# Recognising a glycine-rich loop on a Brachyspira DUF4325 protein

A glycine has no side chain to grip, so a partner must meet the backbone itself. This site on a DUF4325 domain-containing protein from Brachyspira posed that problem, with glycine-rich loops, a proline and a phenylalanine set among charged aspartates. The binder was a nanobody, numbered here sequentially along its chain. Nothing was tested at the bench, and all structures and effects on binding were computed.

Target sequence: MKLVKKYIVLYKDFSPSPFGRYRTDSDVSGEVFREDCLIPSLNKYDKITINLDKLDGIGPSFWDEAFAGLIIHKNYTLDEINKKIQFECSDDKFLIKYIKSFMEKASNLVKK

Starting nanobody: EVQLVESGGGLVQAGGSLRLSCVASGIDVGLEYLAWYRQPPGNERDWVATIGLKRTSYADSVKGRFTVSRDNAKNTLYLQMNSLEPEDTATYYCWDDFNSIWGQGTLVTVSS

In the starting model, the nanobody's Y33, W47, T50, S57 and D97 lined the target stretch from D56 to S61. Its Y37 and W102 lay against target F19, its W95 touched target G20 and D25, and its R55 paired with target D92. Every change below was made to the nanobody.

## The flanking aspartates and the central loop

The first step, S100Y, was compared with the starting design, and the predicted advantage went to the start. The CDR3 serine had only grazed target R21 and D25, and the tyrosine variant could not be placed reliably. The ring may have been too bulky for this edge.

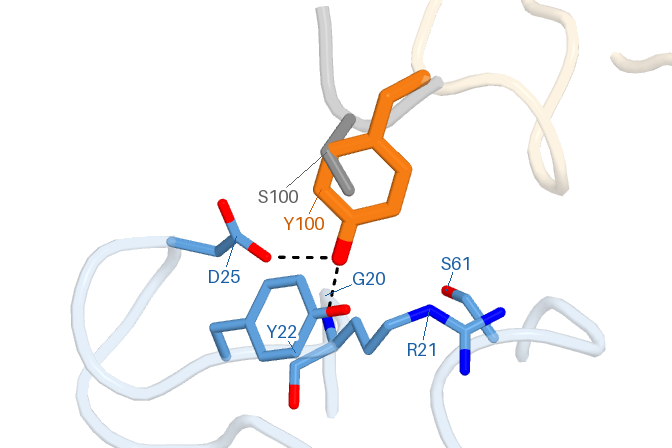
S100Y is shown near target R21 and D25, with the old side chain gray, the new one orange and target residues blue. The close-ups each come from a single predicted structure, whose polar contacts are dashed; the text goes by what most predictions agree on, which may be fewer bonds.

With Y33L+R55K in place, the nanobody was expected to bind less well. Y33 in CDR1 had rested on target G59 and P60, while R55 in CDR2 had formed the salt bridge to target D92. No dependable complex emerged. Lysine kept the charge, making the lost ring a plausible cause, although neither change was tested alone.

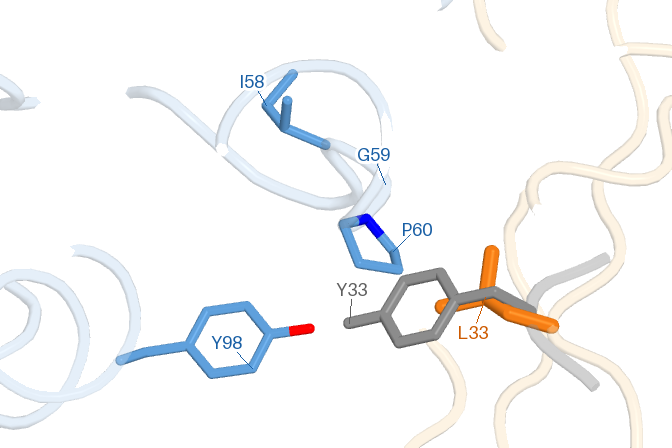
Y33L is shown beside target I58, G59 and P60.

In predicted binding, R55K+S100N was an improvement, and both changes were carried forward. K55 preserved the bridge to target D92, while N100 packed against target D25 and hydrogen-bonded to it, as an amide can with a carboxylate. The nanobody's W95 also exchanged its contact with target D25 for one with F19. The new hydrogen bond was a likely contributor, but the credit belonged to the pair.

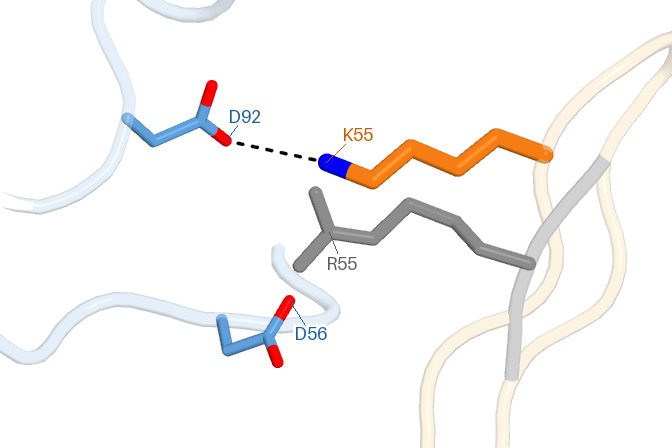
R55K is shown with target D56 and D92.

## CDR2 and CDR3 along the target's loop and helix

Against this new best design, D97S+F98H+N100G was at a large predicted disadvantage, and its position on the target became uncertain. The nanobody's D97 had packed along target G59, P60 and S61, hydrogen-bonding to both the backbone and side chain of S61, which the nanobody's F98 merely brushed. Shortening D97 and removing the N100 amide probably weakened two polar anchors together.

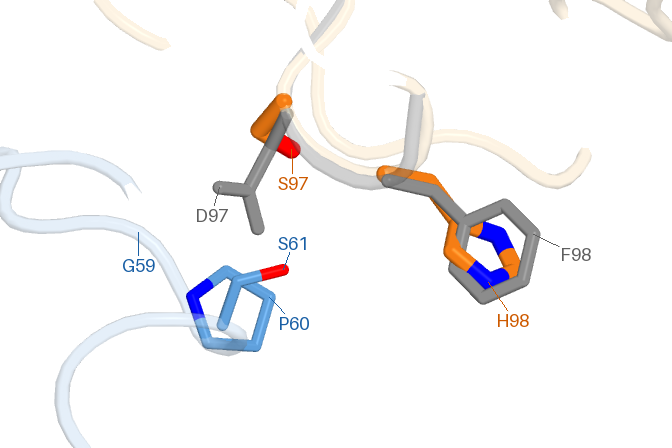
D97S and F98H are overlaid on the earlier pose beside target G59, P60 and S61.

Carrying Y33R+S57Y, the nanobody was predicted to bind much more weakly, with no clear docking arrangement. A flexible, charged chain replaced the ring on target G59 and P60, and a bulky ring replaced the serine that had hydrogen-bonded to target D56. Either could have spoiled the fit.

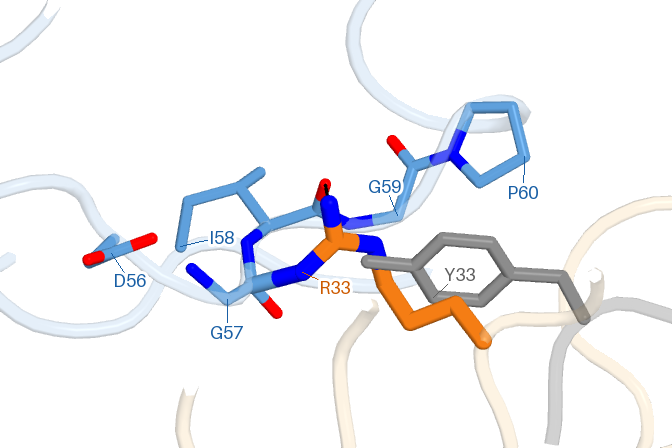
Y33R is shown against the target stretch from D56 to P60.

T50I+K55P+S57H was a large setback in computed binding and left the complex unresolved. These CDR2 positions had supplied a hydrogen bond to the backbone of target G57, the bridge to target D92 and a hydrogen bond to target D56. Isoleucine lacked the hydroxyl, proline lacked the charge and might have distorted the loop, and histidine needed more room than serine.

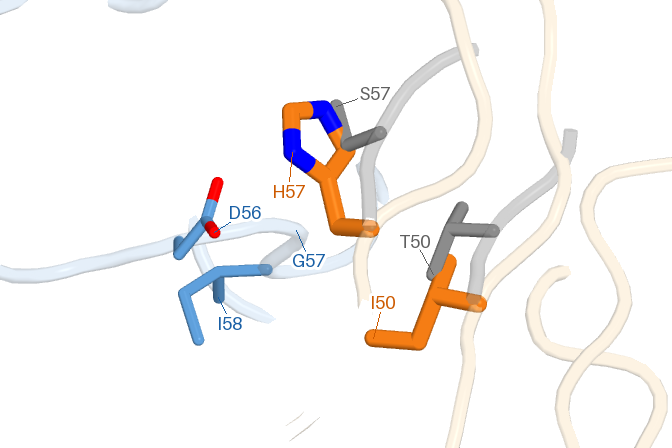
S57H and T50I are shown near target D56, G57 and I58.

Between Y33R+S57F+D97A and the best design so far, the prediction strongly favored the latter. The changes removed the ring over target P60 and the side-chain groups that had bonded to target D56 and S61. No trustworthy pose remained, and the damage could not be apportioned.

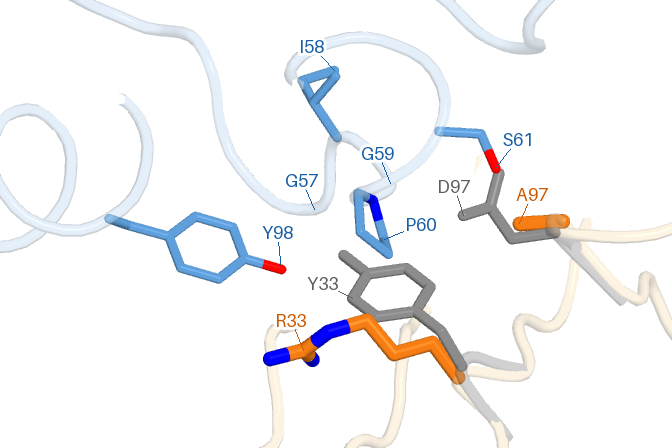
Y33R and D97A are overlaid on the earlier pose along target G57 to S61.

With D97E alone, binding was expected to be weaker. Glutamate retained the negative charge but added a methylene group, and the model no longer settled on a complex. Charge was apparently insufficient, and the hydrogen bonds to target S61 probably depended on aspartate's shorter reach.

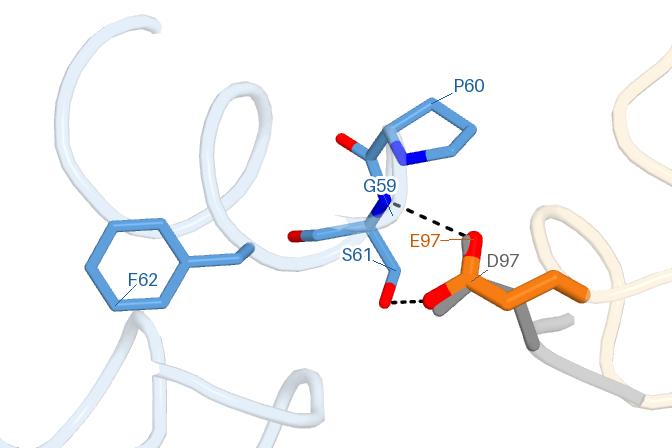
D97E is shown beside target G59, P60, S61 and F62.

D97R was a much larger step backward in predicted binding, again without a secure placement. Target S61 lay at the start of a helix, where exposed backbone NH groups commonly welcome a carboxylate. Arginine, a long, positive hydrogen-bond donor, was presumably mismatched in both size and chemistry.

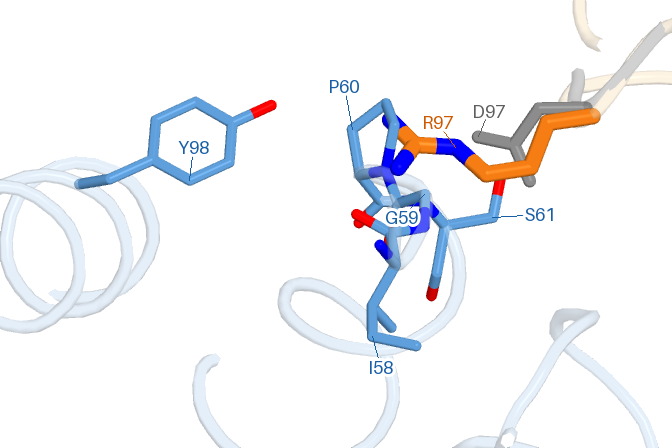
D97R is overlaid on the earlier pose near target I58 to S61.

S57L+Y58L trailed the best design so far by a wide predicted margin. The nanobody's S57 had hydrogen-bonded to target D56, and its Y58 had only skimmed that residue. The variant's orientation was uncertain, perhaps because two leucines offered the carboxylate no polar partner.

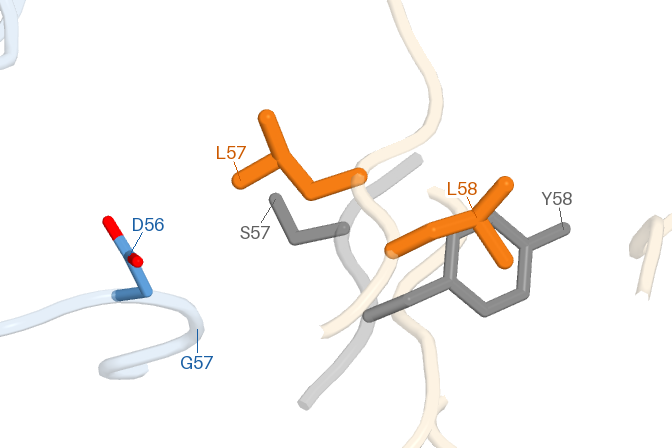
S57L and Y58L are shown next to target D56 and G57.

## The nanobody's aromatic side chains

With W95V, the nanobody was modelled to bind far less well, and no convincing complex formed. The CDR3 tryptophan had packed against target F19. Valine was also hydrophobic but much smaller, which suggested that the position needed the indole's breadth, either to reach F19 or to support the nanobody's own loop.

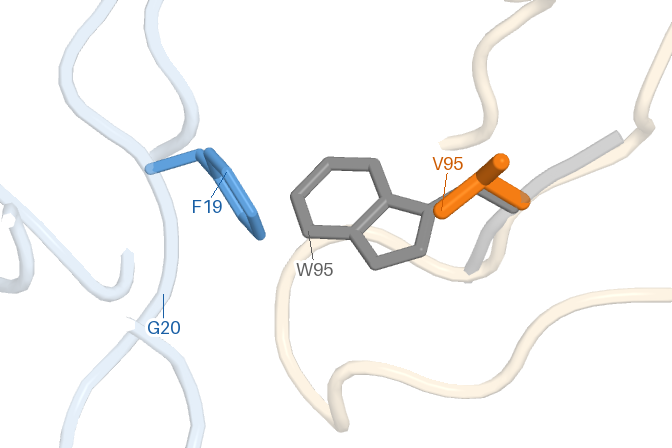
W95V is overlaid on the earlier pose beside target F19 and G20.

For computed binding, Y33R+T50D+D97K was a severe loss. It put new charges where the nanobody had touched target G57, G59 and P60, and reversed the charge facing target S61. The model found no reliable fit, consistent with the cost of burying poorly partnered charges.

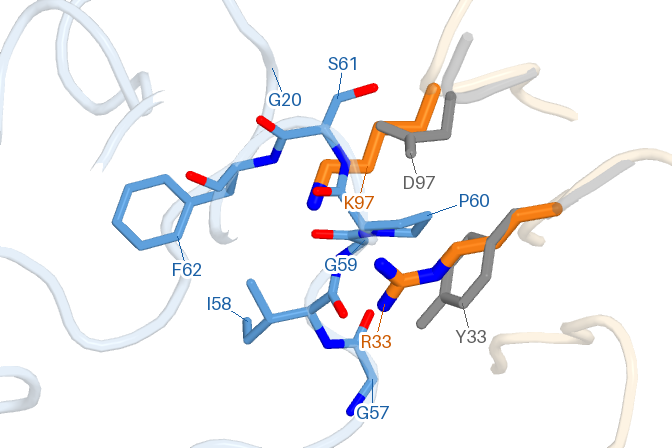
Y33R and D97K are overlaid on the earlier pose along target G57 to F62.

Y33D, set against the best design so far, fell far behind in the prediction and could not be docked with confidence. Aspartate offered little surface to cover target G59 and P60, and it would probably have had to shed water without gaining a compensating partner.

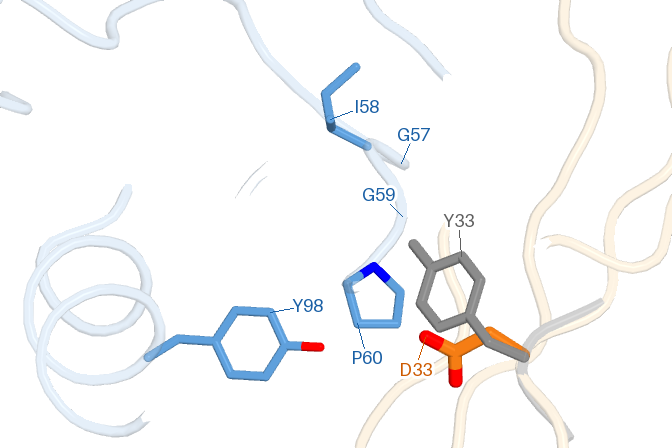
Y33D is overlaid on the earlier pose near target G57 to P60.

With Y33F, the nanobody was expected to bind much better, and this became the best design so far. Phenylalanine kept the packing on target G59 and P60 and extended it to target I58. Flat rings suit glycine backbone and proline, and removing the hydroxyl may have let this one sit closer or spared it the burial of a polar group.

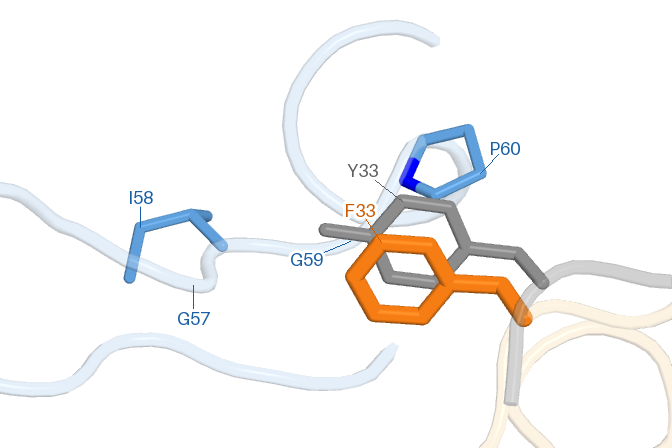
Y33F is shown against target G57, I58, G59 and P60.

F33I+K55R was a steep decline in predicted binding, with no well-defined pose. F33 had covered target I58 to P60, and K55 had by then bridged both target D56 and D92. Since arginine had made the D92 bridge in the starting design, suspicion fell mainly on the branched isoleucine, though the two effects were not separated.

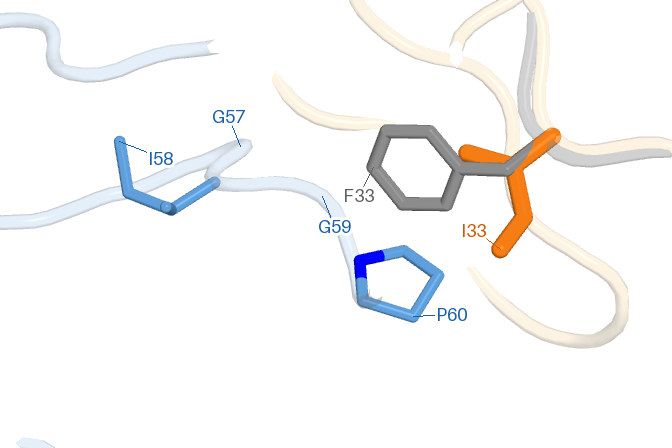
F33I is overlaid on the earlier pose beside target G57 to P60.

## Around target G57 and S61

In the comparison of D28T+L31D+T50A with the best design so far, the predicted advantage went to the variant, and all three changes were kept. CDR1 positions 28 and 31 made no lasting target contact before or after. A50 gave up threonine's hydrogen bond to the backbone of target G57 and touched that residue only lightly, while the nanobody's S57 lost its bond to target D56. Meanwhile F33 gained contact with target G57. The smaller alanine may have made room for the ring, but the contacts did not establish which change helped.

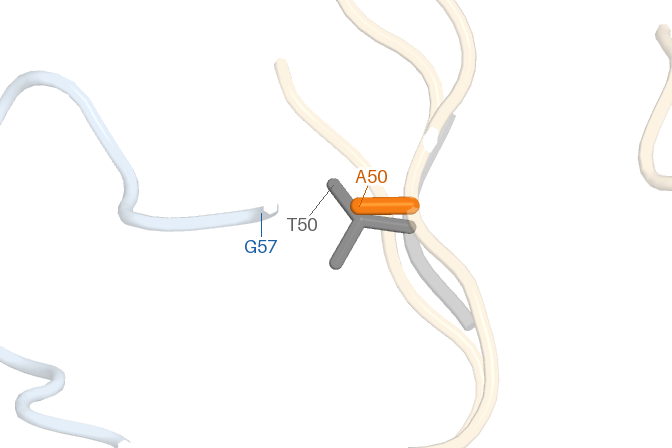
T50A is shown next to target G57.

With F33H+D97E+N100R, binding was predicted to be far poorer, and the placement became doubtful. A smaller, more polar ring replaced the one spanning target G57 to P60, the carboxylate facing target S61 was lengthened, and the amide bonded to target D25 was lost. Any attraction between arginine and D25 was apparently not enough to compensate.

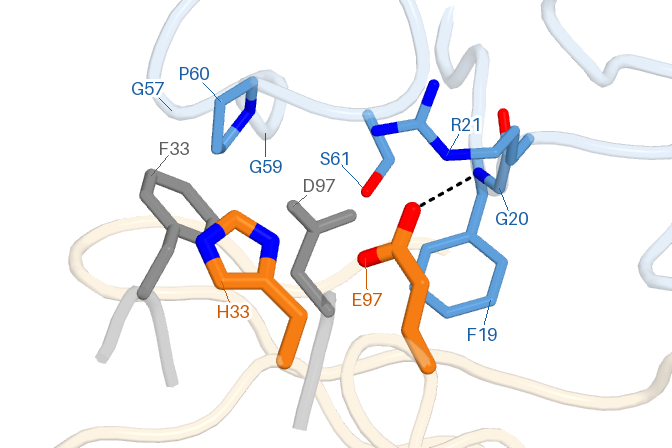
D97E and F33H are shown with target F19 to R21, G57 and G59 to S61.

D97G was a major loss in modelled binding and yielded no credible complex. Glycine removed the side chain that had packed on target G59 to S61 and hydrogen-bonded to S61. It could hardly have caused crowding, so the result suggested that aspartate had contributed actively, with added loop flexibility a possible further cost.

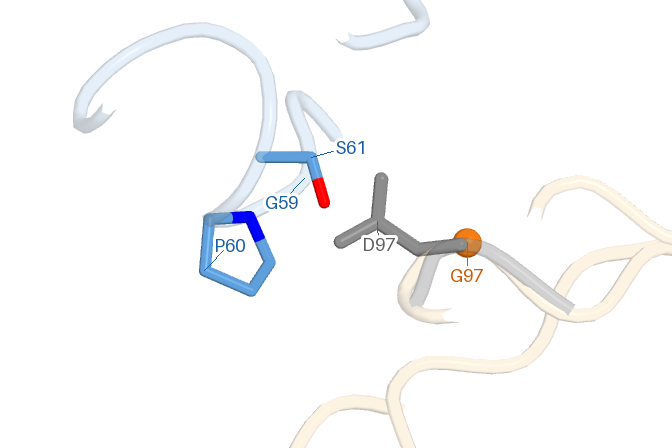
D97G is overlaid on the earlier pose beside target G59, P60 and S61.

## The interface as a whole

The best design overall carried D28T+L31D+Y33F+T50A+R55K+S100N. It was predicted to bind far better than the start, with a confidently modelled interface.

Final nanobody: EVQLVESGGGLVQAGGSLRLSCVASGITVGDEFLAWYRQPPGNERDWVAAIGLKKTSYADSVKGRFTVSRDNAKNTLYLQMNSLEPEDTATYYCWDDFNNIWGQGTLVTVSS

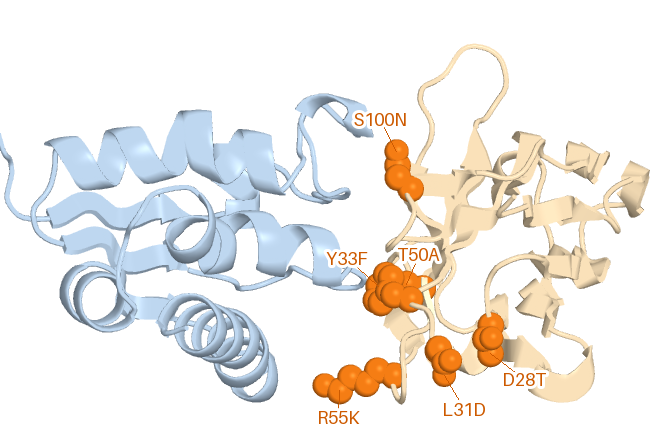
The final complex is shown with the target pale blue, the binder pale orange and side chains differing from the start as orange spheres.

The predictions favored a flat, nonpolar ring at nanobody position 33, with phenylalanine covering target G57 to P60, and aspartate at position 97 to engage target S61. They also favored tryptophan at 95 against target F19. The framework residues W102 and W47 packed on target F19 and on target D56 and G57 respectively, but were never varied.

Around that core, the favored design used K55 to pair with target D92, N100 to hydrogen-bond to target D25, and small residues at 50 and 57. Its S57 ended up packing on target D56 and bonding to the backbone of target G57. These preferences were less certain, because they rested mostly on combined changes.

The predictions argued against charged or aliphatic residues at 33, any tested replacement of D97, a small side chain at 95, and bulky ones at 57 or 100. The site appeared to want aromatic cover for its glycines and proline, bordered by polar groups of the right length.